# Editing a nanobody against a bacterial carrier domain

The target was a bacterial carrier domain-containing protein: MSVEQKVIDILQLVLKHQDKPAQEITLGIPLYGEGLGLDSLCVAELSALLEKTFKKDPYTEGVLPETVADIVAFYGDGSA

The starting nanobody, numbered sequentially along its chain: EVQLVESGGGLVQPGGSLRLSCAASGRTSSINFMGWFRQAPGQEREFVALIDWSSGRTDYSDSAKGRFTISRDNAKNTVYLQMNSLKPEDTGVYFCAAIAWIRRLNYYWGQGTQVTVSS

Co-folded model of the target and the binder:
């Protein structure tokens, strides 16, 4: 499974835990605000799930992603 | 500079209950979240529950939802995990975590408390 798909699956899980309806997640969607609407509690869980999956995550390393693509890029799966 | 001390682990039969406690000391004023993670032998540490320290809002993993309840006592800087309907797959070391957002997410960990669910 690609880095992109793993990140999307994790984001869907975080949204599910906050009782949000399923939504389409695209790489360009903002993580916060009008996009996915993640708050700081969601970010803490997202950080924990990313670290479990990839052994590191951008938030604990001080790389503050704004979009789904920014998370994917942290792991270097932005080749095309 | 945040110290976390867990307690309340033990041996319990399937279907039983345990209540874990974690007291925080040191530089606790910057803590944004507290929570619980667990680790079975040979497995990666996994998220169980988090609580927002200021609002009391909670978040649970799928395995915990409906069976475990995280709560807090801000006066004692203590977080609790009430674990009900315990199953053998809940066996592991339970780690208290404190999380502070200081330019980045900073995790502080306790030493862990053993929970064993066995008939």
């Amino acid at each position: 499974m690609s880095v992109e798909q793993k990140v999307i699956d994790i984001l869907q899980l975080v949204l599910k835990h906050q009782d949000k309806p399923a939504q389409e997640i695209t790489l360009g969607i903002p993580l916060y605000g009008e996009g996915l609407g993640l708050d700081s509690l969601c970010v803490a869980e997202l950080s924990a799930l990313l670290e479990k999956t990839f052994k590191k995550d951008p938030y604990t390393e001080g790389v503050l992603p704004e979009t789904v693509a920014d998370i994917v890029a942290f792991y270097g799966d932005g080749s095309a | 500079e945040v110290q976390l001390v867990e307690s309340g682990g033990g041996l319990v039969q399937p279907g039983g209950s345990l209540r874990l406690s974690c007291a925080a000391s040191g530089r606790t004023s910057s803590i944004n979240f507290m929570g619980w993670f667990r680790q079975a032998p040979g497995q990666e540490r996994e998220f169980v529950a988090l609580i927002d320290w200021s609002s009391g809002r909670t978040d649970y993993s799928d395995s915990a939802k409906g069976r475990f309840t995280i709560s807090r006592d801000n006066a004692k800087n203590t977080v609790y995990l009430q674990m009900n309907s315990l199953k053998p797959e809940d066996t592991g070391v339970y780690f208290c975590a404190a999380i502070a957002w200081i330019r980045r997410l900073n995790y502080y960990w306790g030493q862990g408390t053993q929970v064993t669910v066995s008939s």

All structures and changes in binding described here came from computation, not measurement.

Candidate 1. The edits were D59M+I99V. In the binder's CDR2, D59 hydrogen-bonded to target Q18 and lay against L41, close to the like-charged E45, while I99 in CDR3 only grazed target A44. The edited binder was predicted to bind less avidly than the reference, which remained the starting design. M59 touched target H17, Q18, L41, C42 and E45, and V99 stayed peripheral. Losing the hydrogen bond may have outweighed the wider contact, though either edit could have been responsible.

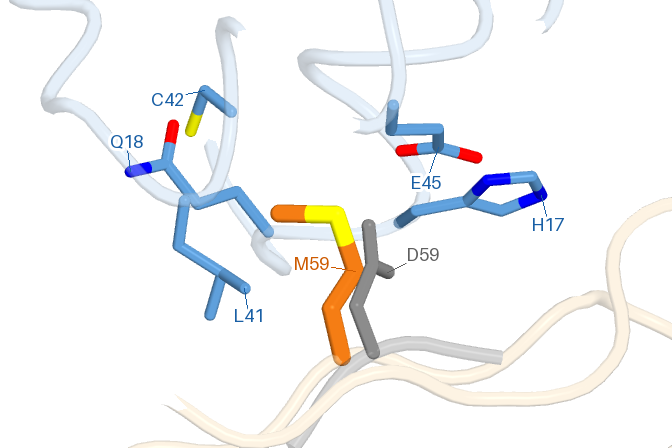
D59M beside target H17, Q18, L41, C42 and E45, with the old side chain gray, the new one orange and target residues blue. These views use one predicted model apiece and draw its polar contacts as dashes; the text follows the consensus of the predictions, so the two can differ.

Candidate 2. W101F changed a CDR3 tryptophan that rested on target V43, Y59 and L64. For this variant, the predicted affinity declined. F101 reached only L64, suggesting that a single ring was too small to span the hydrophobic patch covered by tryptophan's two.

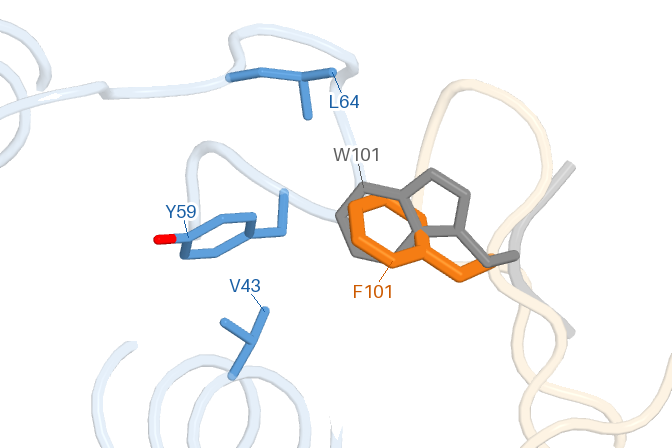
W101F with target V43, Y59 and L64.

Candidate 3. In F33I+Y107M, the first edit replaced a CDR1 ring lying on target S40, L41 and A44. The second replaced a CDR3 tyrosine that touched target T60 and hydrogen-bonded to the backbone of A44. The modelled complex appeared less stable than the reference. No reliable pose emerged, so the new contacts were unknown, although methionine has no hydroxyl with which to make tyrosine's bond.

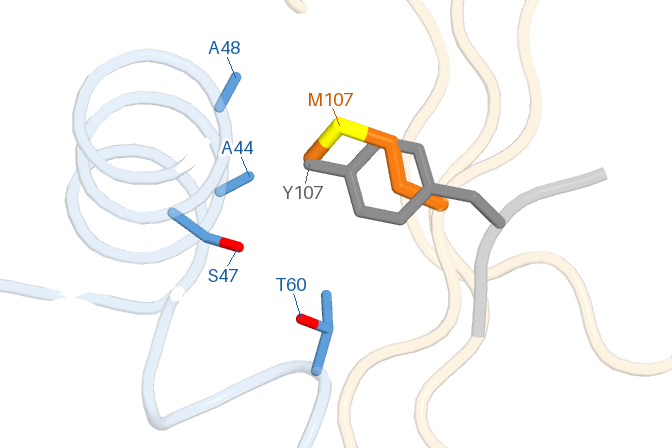
Y107M near target A44, S47, A48 and T60.

Candidate 4. D52N+Y107H paired another replacement of that tyrosine with an edit to CDR2's D52, which just brushed target S40 and L41. The interface was predicted to bind far worse, and the binder could not be placed with confidence. Histidine's shorter reach or the loss of the aspartate's charge might have mattered, but the two could not be separated here.

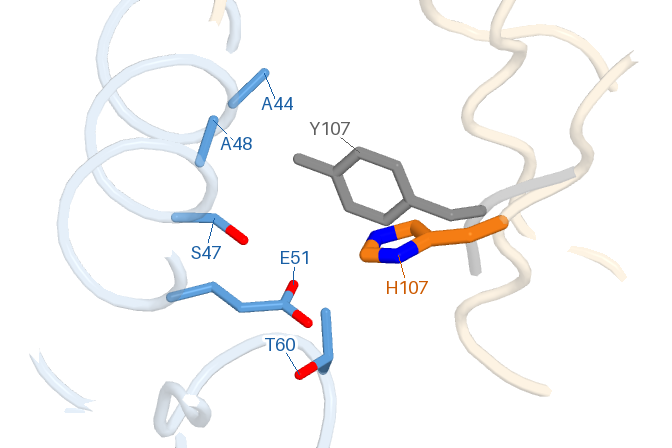
Y107H, laid onto the earlier design's pose, near target A44, S47, A48, E51 and T60.

Candidate 5. D52H+R57K changed the lightly touching D52 along with its CDR2 neighbor R57, which formed a salt bridge with target D39, hydrogen-bonded to Q18 and leaned on L41. According to the structural model, the pair greatly decreased binding. The pose was uncertain. Lysine keeps the positive charge but lacks arginine's flat, branched tip for engaging two partners at once, a possible cost alongside the bulkier residue at 52.

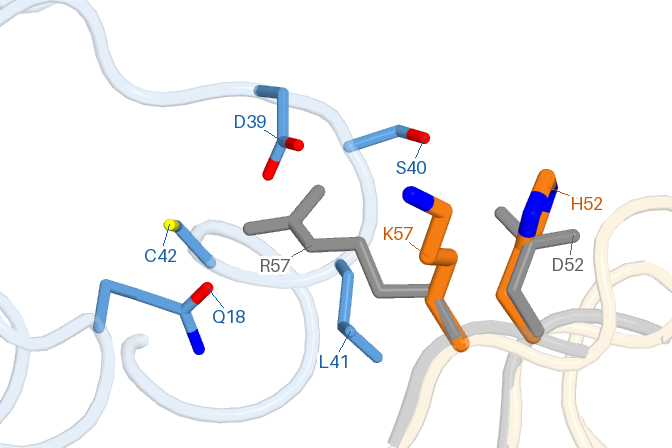
D52H+R57K, laid onto the earlier design's pose, with target Q18, D39, S40, L41 and C42.

Candidate 6. F33I was tried alone, at the CDR1 position facing target S40, L41 and A44. This binder was expected to bind more avidly than the reference, and it became the new reference. I33 touched the same three residues, so the contacts did not explain the gain; a compact, branched side chain may simply have fitted the helix better than a ring. The result also pointed to Y107M as the liability in candidate 3.

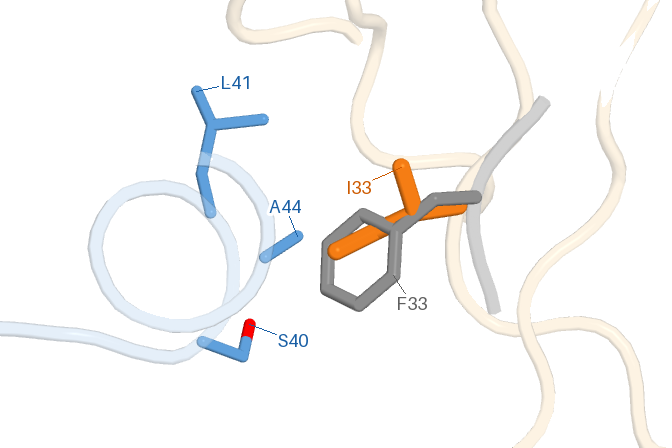
F33I against target S40, L41 and A44.

Candidate 7. L50K+D52I altered two CDR2 residues. In the reference, which now carried I33, L50 sat against target L41, A44 and E45, and D52 hydrogen-bonded to target S40. The computed affinity fell sharply, and no dependable pose was found. Although lysine might seem a good partner for E45, it would bring a charge to the nonpolar L41 and A44, while isoleucine could not bond to S40. Either could have hurt.

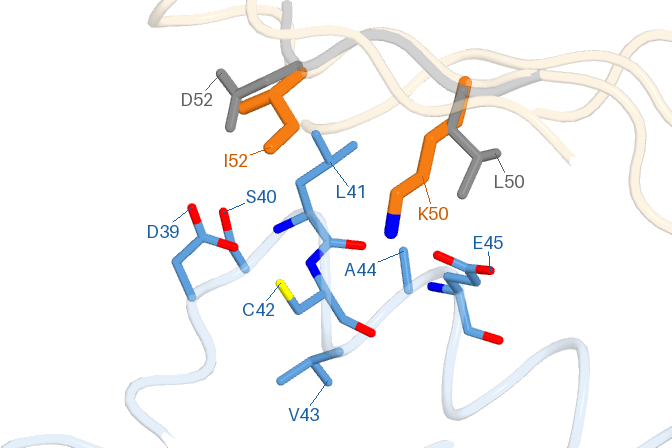
L50K+D52I, laid onto the earlier design's pose, along target residues D39 through E45.

Candidate 8. R57N+L105Q replaced the arginine that engaged target Q18, D39 and L41, plus a CDR3 leucine that lay on target Y59 and T60 and shared a backbone hydrogen bond with Y59. The predicted complex appeared much less stable than the reference, with no trustworthy placement of the binder. Asparagine cannot form a salt bridge and glutamine makes a greasy contact polar, so both edits plausibly gave something up.

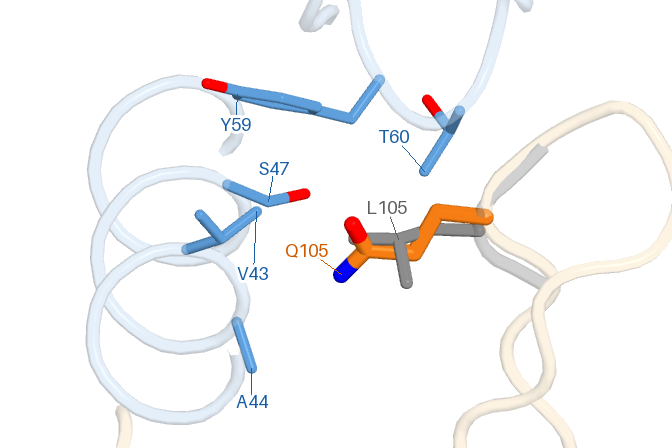
L105Q near target V43, A44, S47, Y59 and T60.

Candidate 9. L50F+L105S changed two leucines, the first on target L41, A44 and E45 and the second on target Y59 and T60. The modelled interface bound far worse. F50 touched target A44 and A48 instead, and S105 kept a contact with Y59 but no backbone bond. The binder also lost its salt bridge from D62 to target K16 and its hydrogen bond from Y107 to target A44. Enlarging one leucine while shrinking the other seemed to have shifted how the whole binder sat.

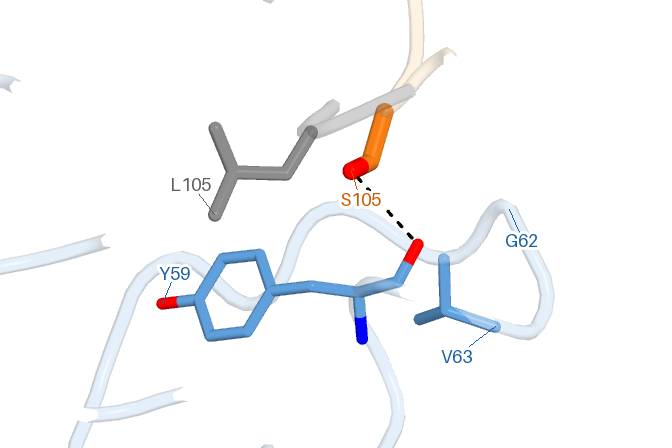
L105S with target Y59, G62 and V63, the old binder laid onto the new pose.

Candidate 10. D59Y+Y107S swapped out the aspartate beside target Q18, L41 and E45, and the tyrosine that now hydrogen-bonded to both target S47 and the A44 backbone while touching T60. In the structural model, these edits strongly decreased binding and left the pose unresolved. A ring at 59 may have crowded the site, and serine, despite its hydroxyl, was probably too short to stand in for tyrosine.

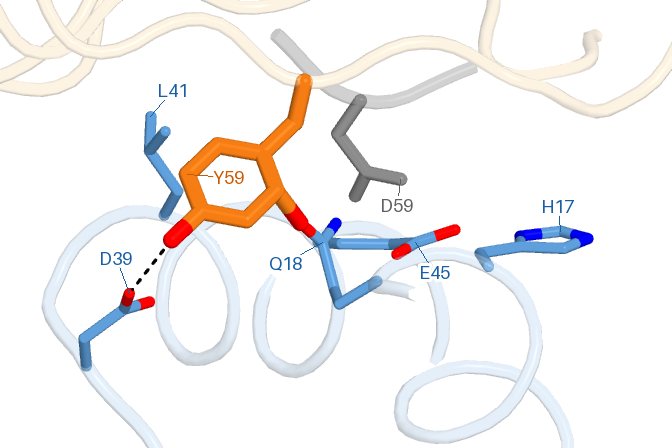
D59Y near target H17, Q18, D39, L41 and E45.

Candidate 11. I33D put an acid in place of the isoleucine resting on target S40, L41 and A44. The binder was predicted to bind far less avidly than the reference and had no convincing pose. The likely reason was that a carboxylate is costly to strip of water, and this largely nonpolar patch offered no positive charge in return.

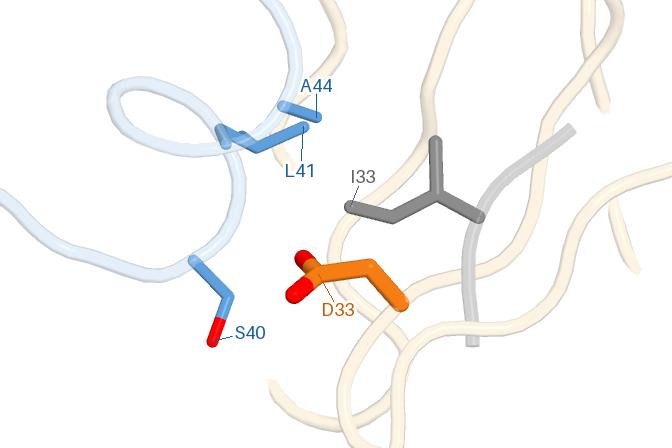
I33D with target S40, L41 and A44.

Candidate 12. R57K+Y107N revisited the arginine at target Q18, D39 and L41 and the tyrosine at target A44, S47 and T60. The predicted affinity dropped steeply, again without a reliable pose. Both replacements can donate hydrogen bonds, but perhaps not with the reach and geometry these sites needed. Their separate costs remained unknown.

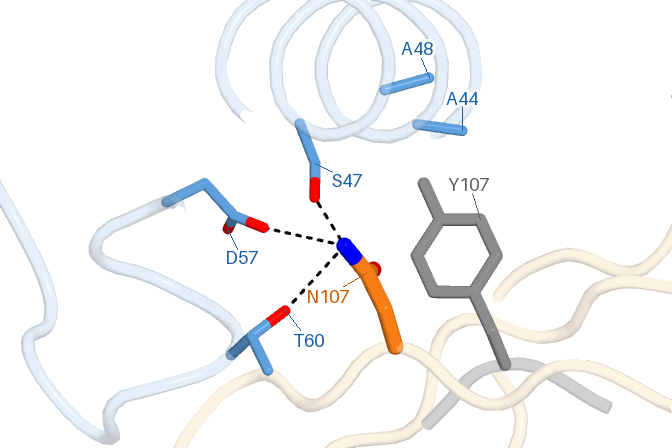
Y107N near target A44, S47, A48, D57 and T60.

Candidate 13. T58H+D59T changed adjacent CDR2 residues. T58 made only glancing contact with target Q18 and L41, while D59 bonded to Q18, touched L41 and sat near the negative E45. The modelled complex appeared far more stable than the reference and took its place, carrying I33, H58 and T59 forward. H58 made a backbone hydrogen bond to Q18, and T59 lay against L41 and E45, hydrogen-bonding to the latter. Trading charge repulsion for a bond while keeping Q18 engaged was a plausible explanation, though neither edit was tested alone. The gain came despite the loss of two salt bridges, binder D62 to target K16 and binder K65 to target D19, and of the bond from Y107 to the target's A44 backbone.

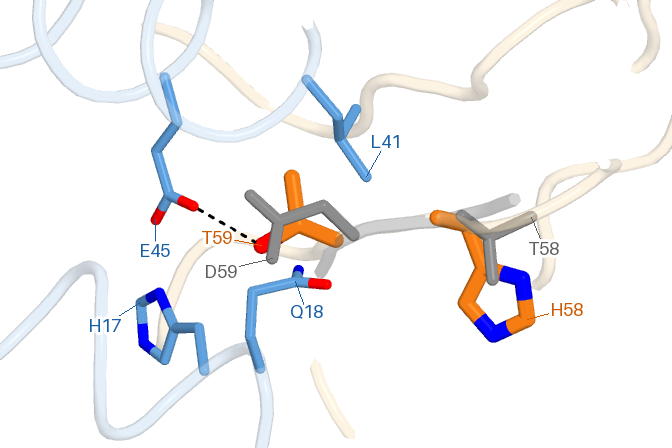
T58H+D59T with target H17, Q18, L41 and E45.

Candidate 14. R104K exchanged one basic CDR3 residue for another, at a position that now rested against G62 in a target loop. The interface was predicted to bind about as well as before, and the reference kept R104. K104 made the same contact. With no salt bridge or hydrogen bond to preserve, either long side chain apparently served.

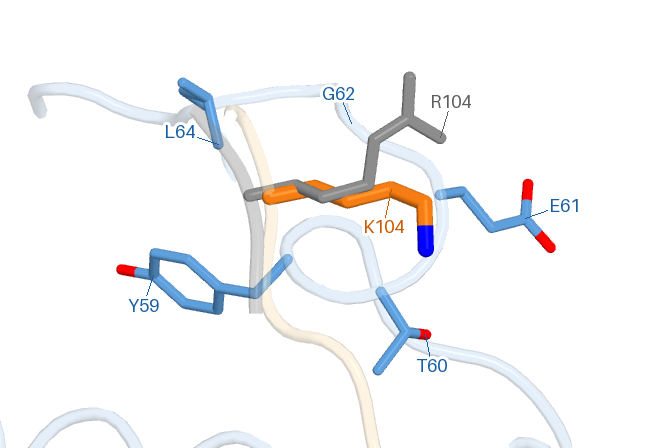
R104K near target Y59, T60, E61, G62 and L64.

Candidate 15. L50P+H58N replaced the leucine now lying on target A44 and E45 and the histidine with a backbone bond to target Q18. According to the model, the edits decreased binding by a wide margin. P50 touched only target L41, and N58 scarcely reached L41 and lost the Q18 bond. In the binder's framework, E44 parted from target K55 and E46 lost its salt bridge to target K52. Proline may have distorted the strand leading into CDR2, but H58N could also have contributed.

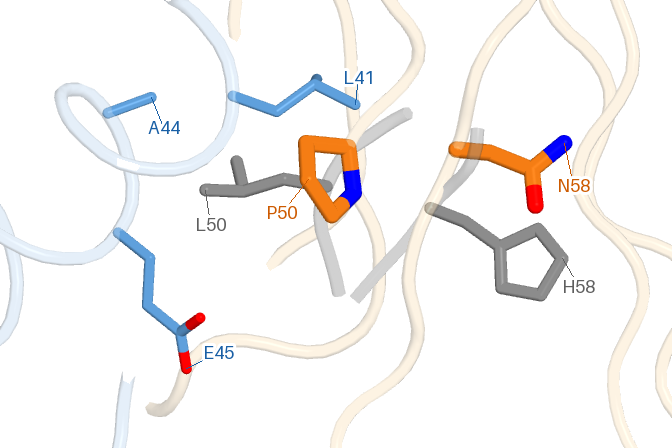
L50P+H58N with target L41, A44 and E45.

Candidate 16. I33V+R104N shortened two side chains, one on target L41 and A44 and the other on target G62. The binder was expected to bind less avidly than the reference. V33 touched target S40, L41 and A44, and N104 still met G62. Elsewhere, however, binder Y60 lost its backbone bond to target H17 and W101 slipped off target L64. A small change in seating seemed likely, without a clear link to either edit.

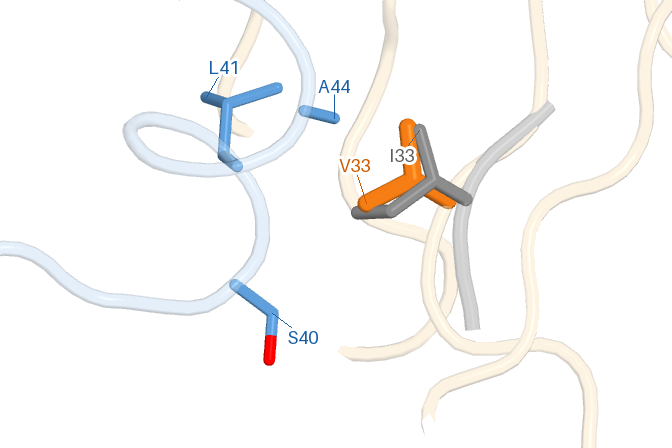
I33V against target S40, L41 and A44.

Candidate 17. D52N was tried on its own, turning an acid that only skimmed target S40 and L41 into an amide of nearly the same shape. The computed affinity declined steeply. N52 actually gained a hydrogen bond to S40, so the contacts did not account for the result. The aspartate may have helped hold CDR2 in shape, an idea consistent with the large predicted losses in candidates 4, 5 and 7, which also replaced it.

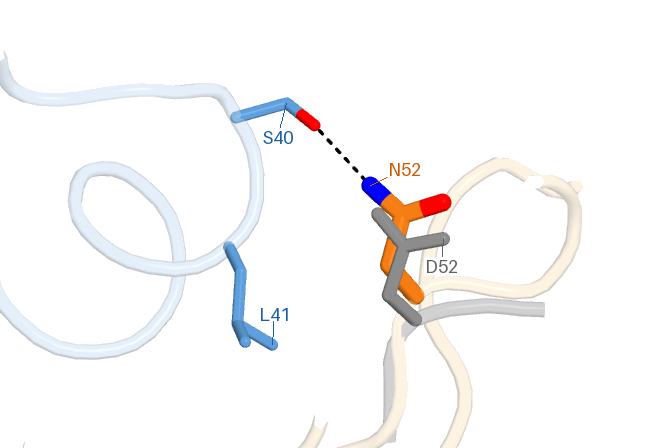
D52N beside target S40 and L41.

Candidate 18. L50A cut the leucine on target A44 and E45 down to a methyl group. The predicted complex appeared less stable than the reference. A50 left both residues and only grazed target L41. Binder T59 gained a hydrogen bond to target Q18, but binder E44 lost contact with target K55. The edit probably left a gap against the helix that the new bond could not make up for.

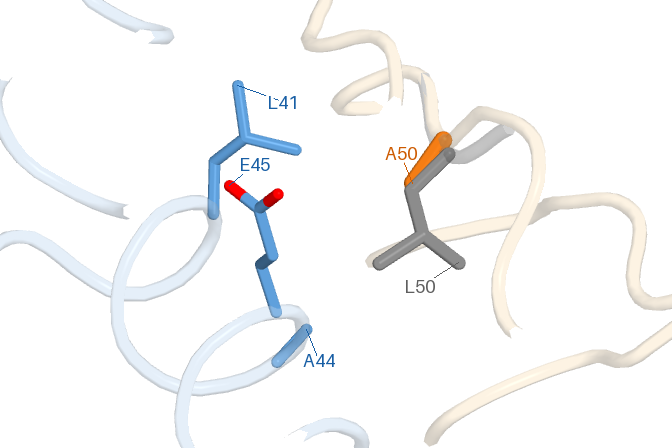
L50A with target L41, A44 and E45.

Candidate 19. R57Y put an aromatic ring in place of the arginine that paired with target D39, bonded to Q18 and lay on L41. The interface was predicted to bind worse. Y57 made neither polar interaction and was only just in contact with L41, suggesting that a large side chain with a hydroxyl could not replace arginine's charge and flexible reach.

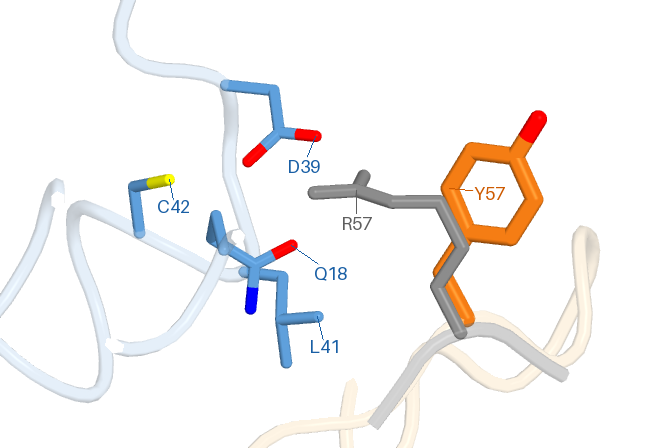
R57Y near target Q18, D39, L41 and C42.

The best design overall was candidate 13, which carried F33I+T58H+D59T. It had a confidently modelled interface and was predicted to bind far better than the starting nanobody.

Its sequence: EVQLVESGGGLVQPGGSLRLSCAASGRTSSINIMGWFRQAPGQEREFVALIDWSSGRHTYSDSAKGRFTISRDNAKNTVYLQMNSLKPEDTGVYFCAAIAWIRRLNYYWGQGTQVTVSS

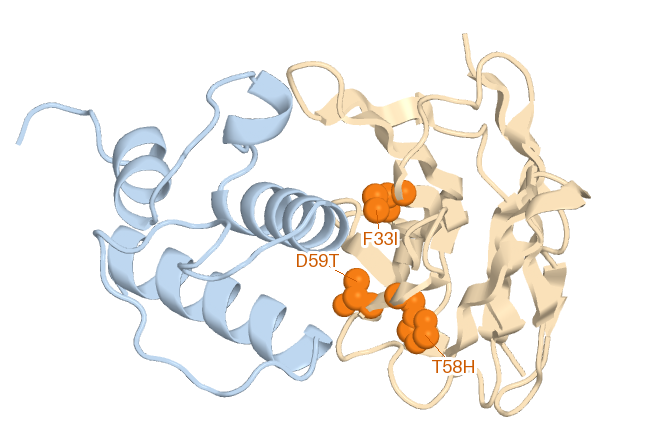
The final complex, with the target pale blue, the binder pale orange and side chains that differ from the start shown as orange spheres.

Against this target, the predictions favored medium-sized aliphatic side chains on the helix bearing L41 and A44. Isoleucine at binder position 33 did better than phenylalanine and far better than aspartate. At 50, leucine beat alanine, and pairs of edits containing lysine, phenylalanine or proline there all fared much worse. Binder F37, F47, E44 and E46 extended the interface through the framework, but were never varied.

Around target Q18, D39 and E45, the predictions favored specific polar partners in CDR2: arginine at 57 to bridge D39 and Q18, and the H58 and T59 pair, which bonded to Q18 and E45 without placing an acid beside E45. They also favored keeping D52, however little it touched the target.

In CDR3, the preference was for tryptophan at 101 to span target V43, Y59 and L64. Leucine at 105, on target V43 and Y59, and tyrosine at 107, reaching target S47 and T60, also looked worth keeping, though both were only changed alongside other edits. Position 104 accepted arginine or lysine. The main things to avoid appeared to be charge on the nonpolar face of the helix, shrinking the hydrophobic anchors, and assuming that a similar side chain or an extra contact would be enough to preserve predicted binding.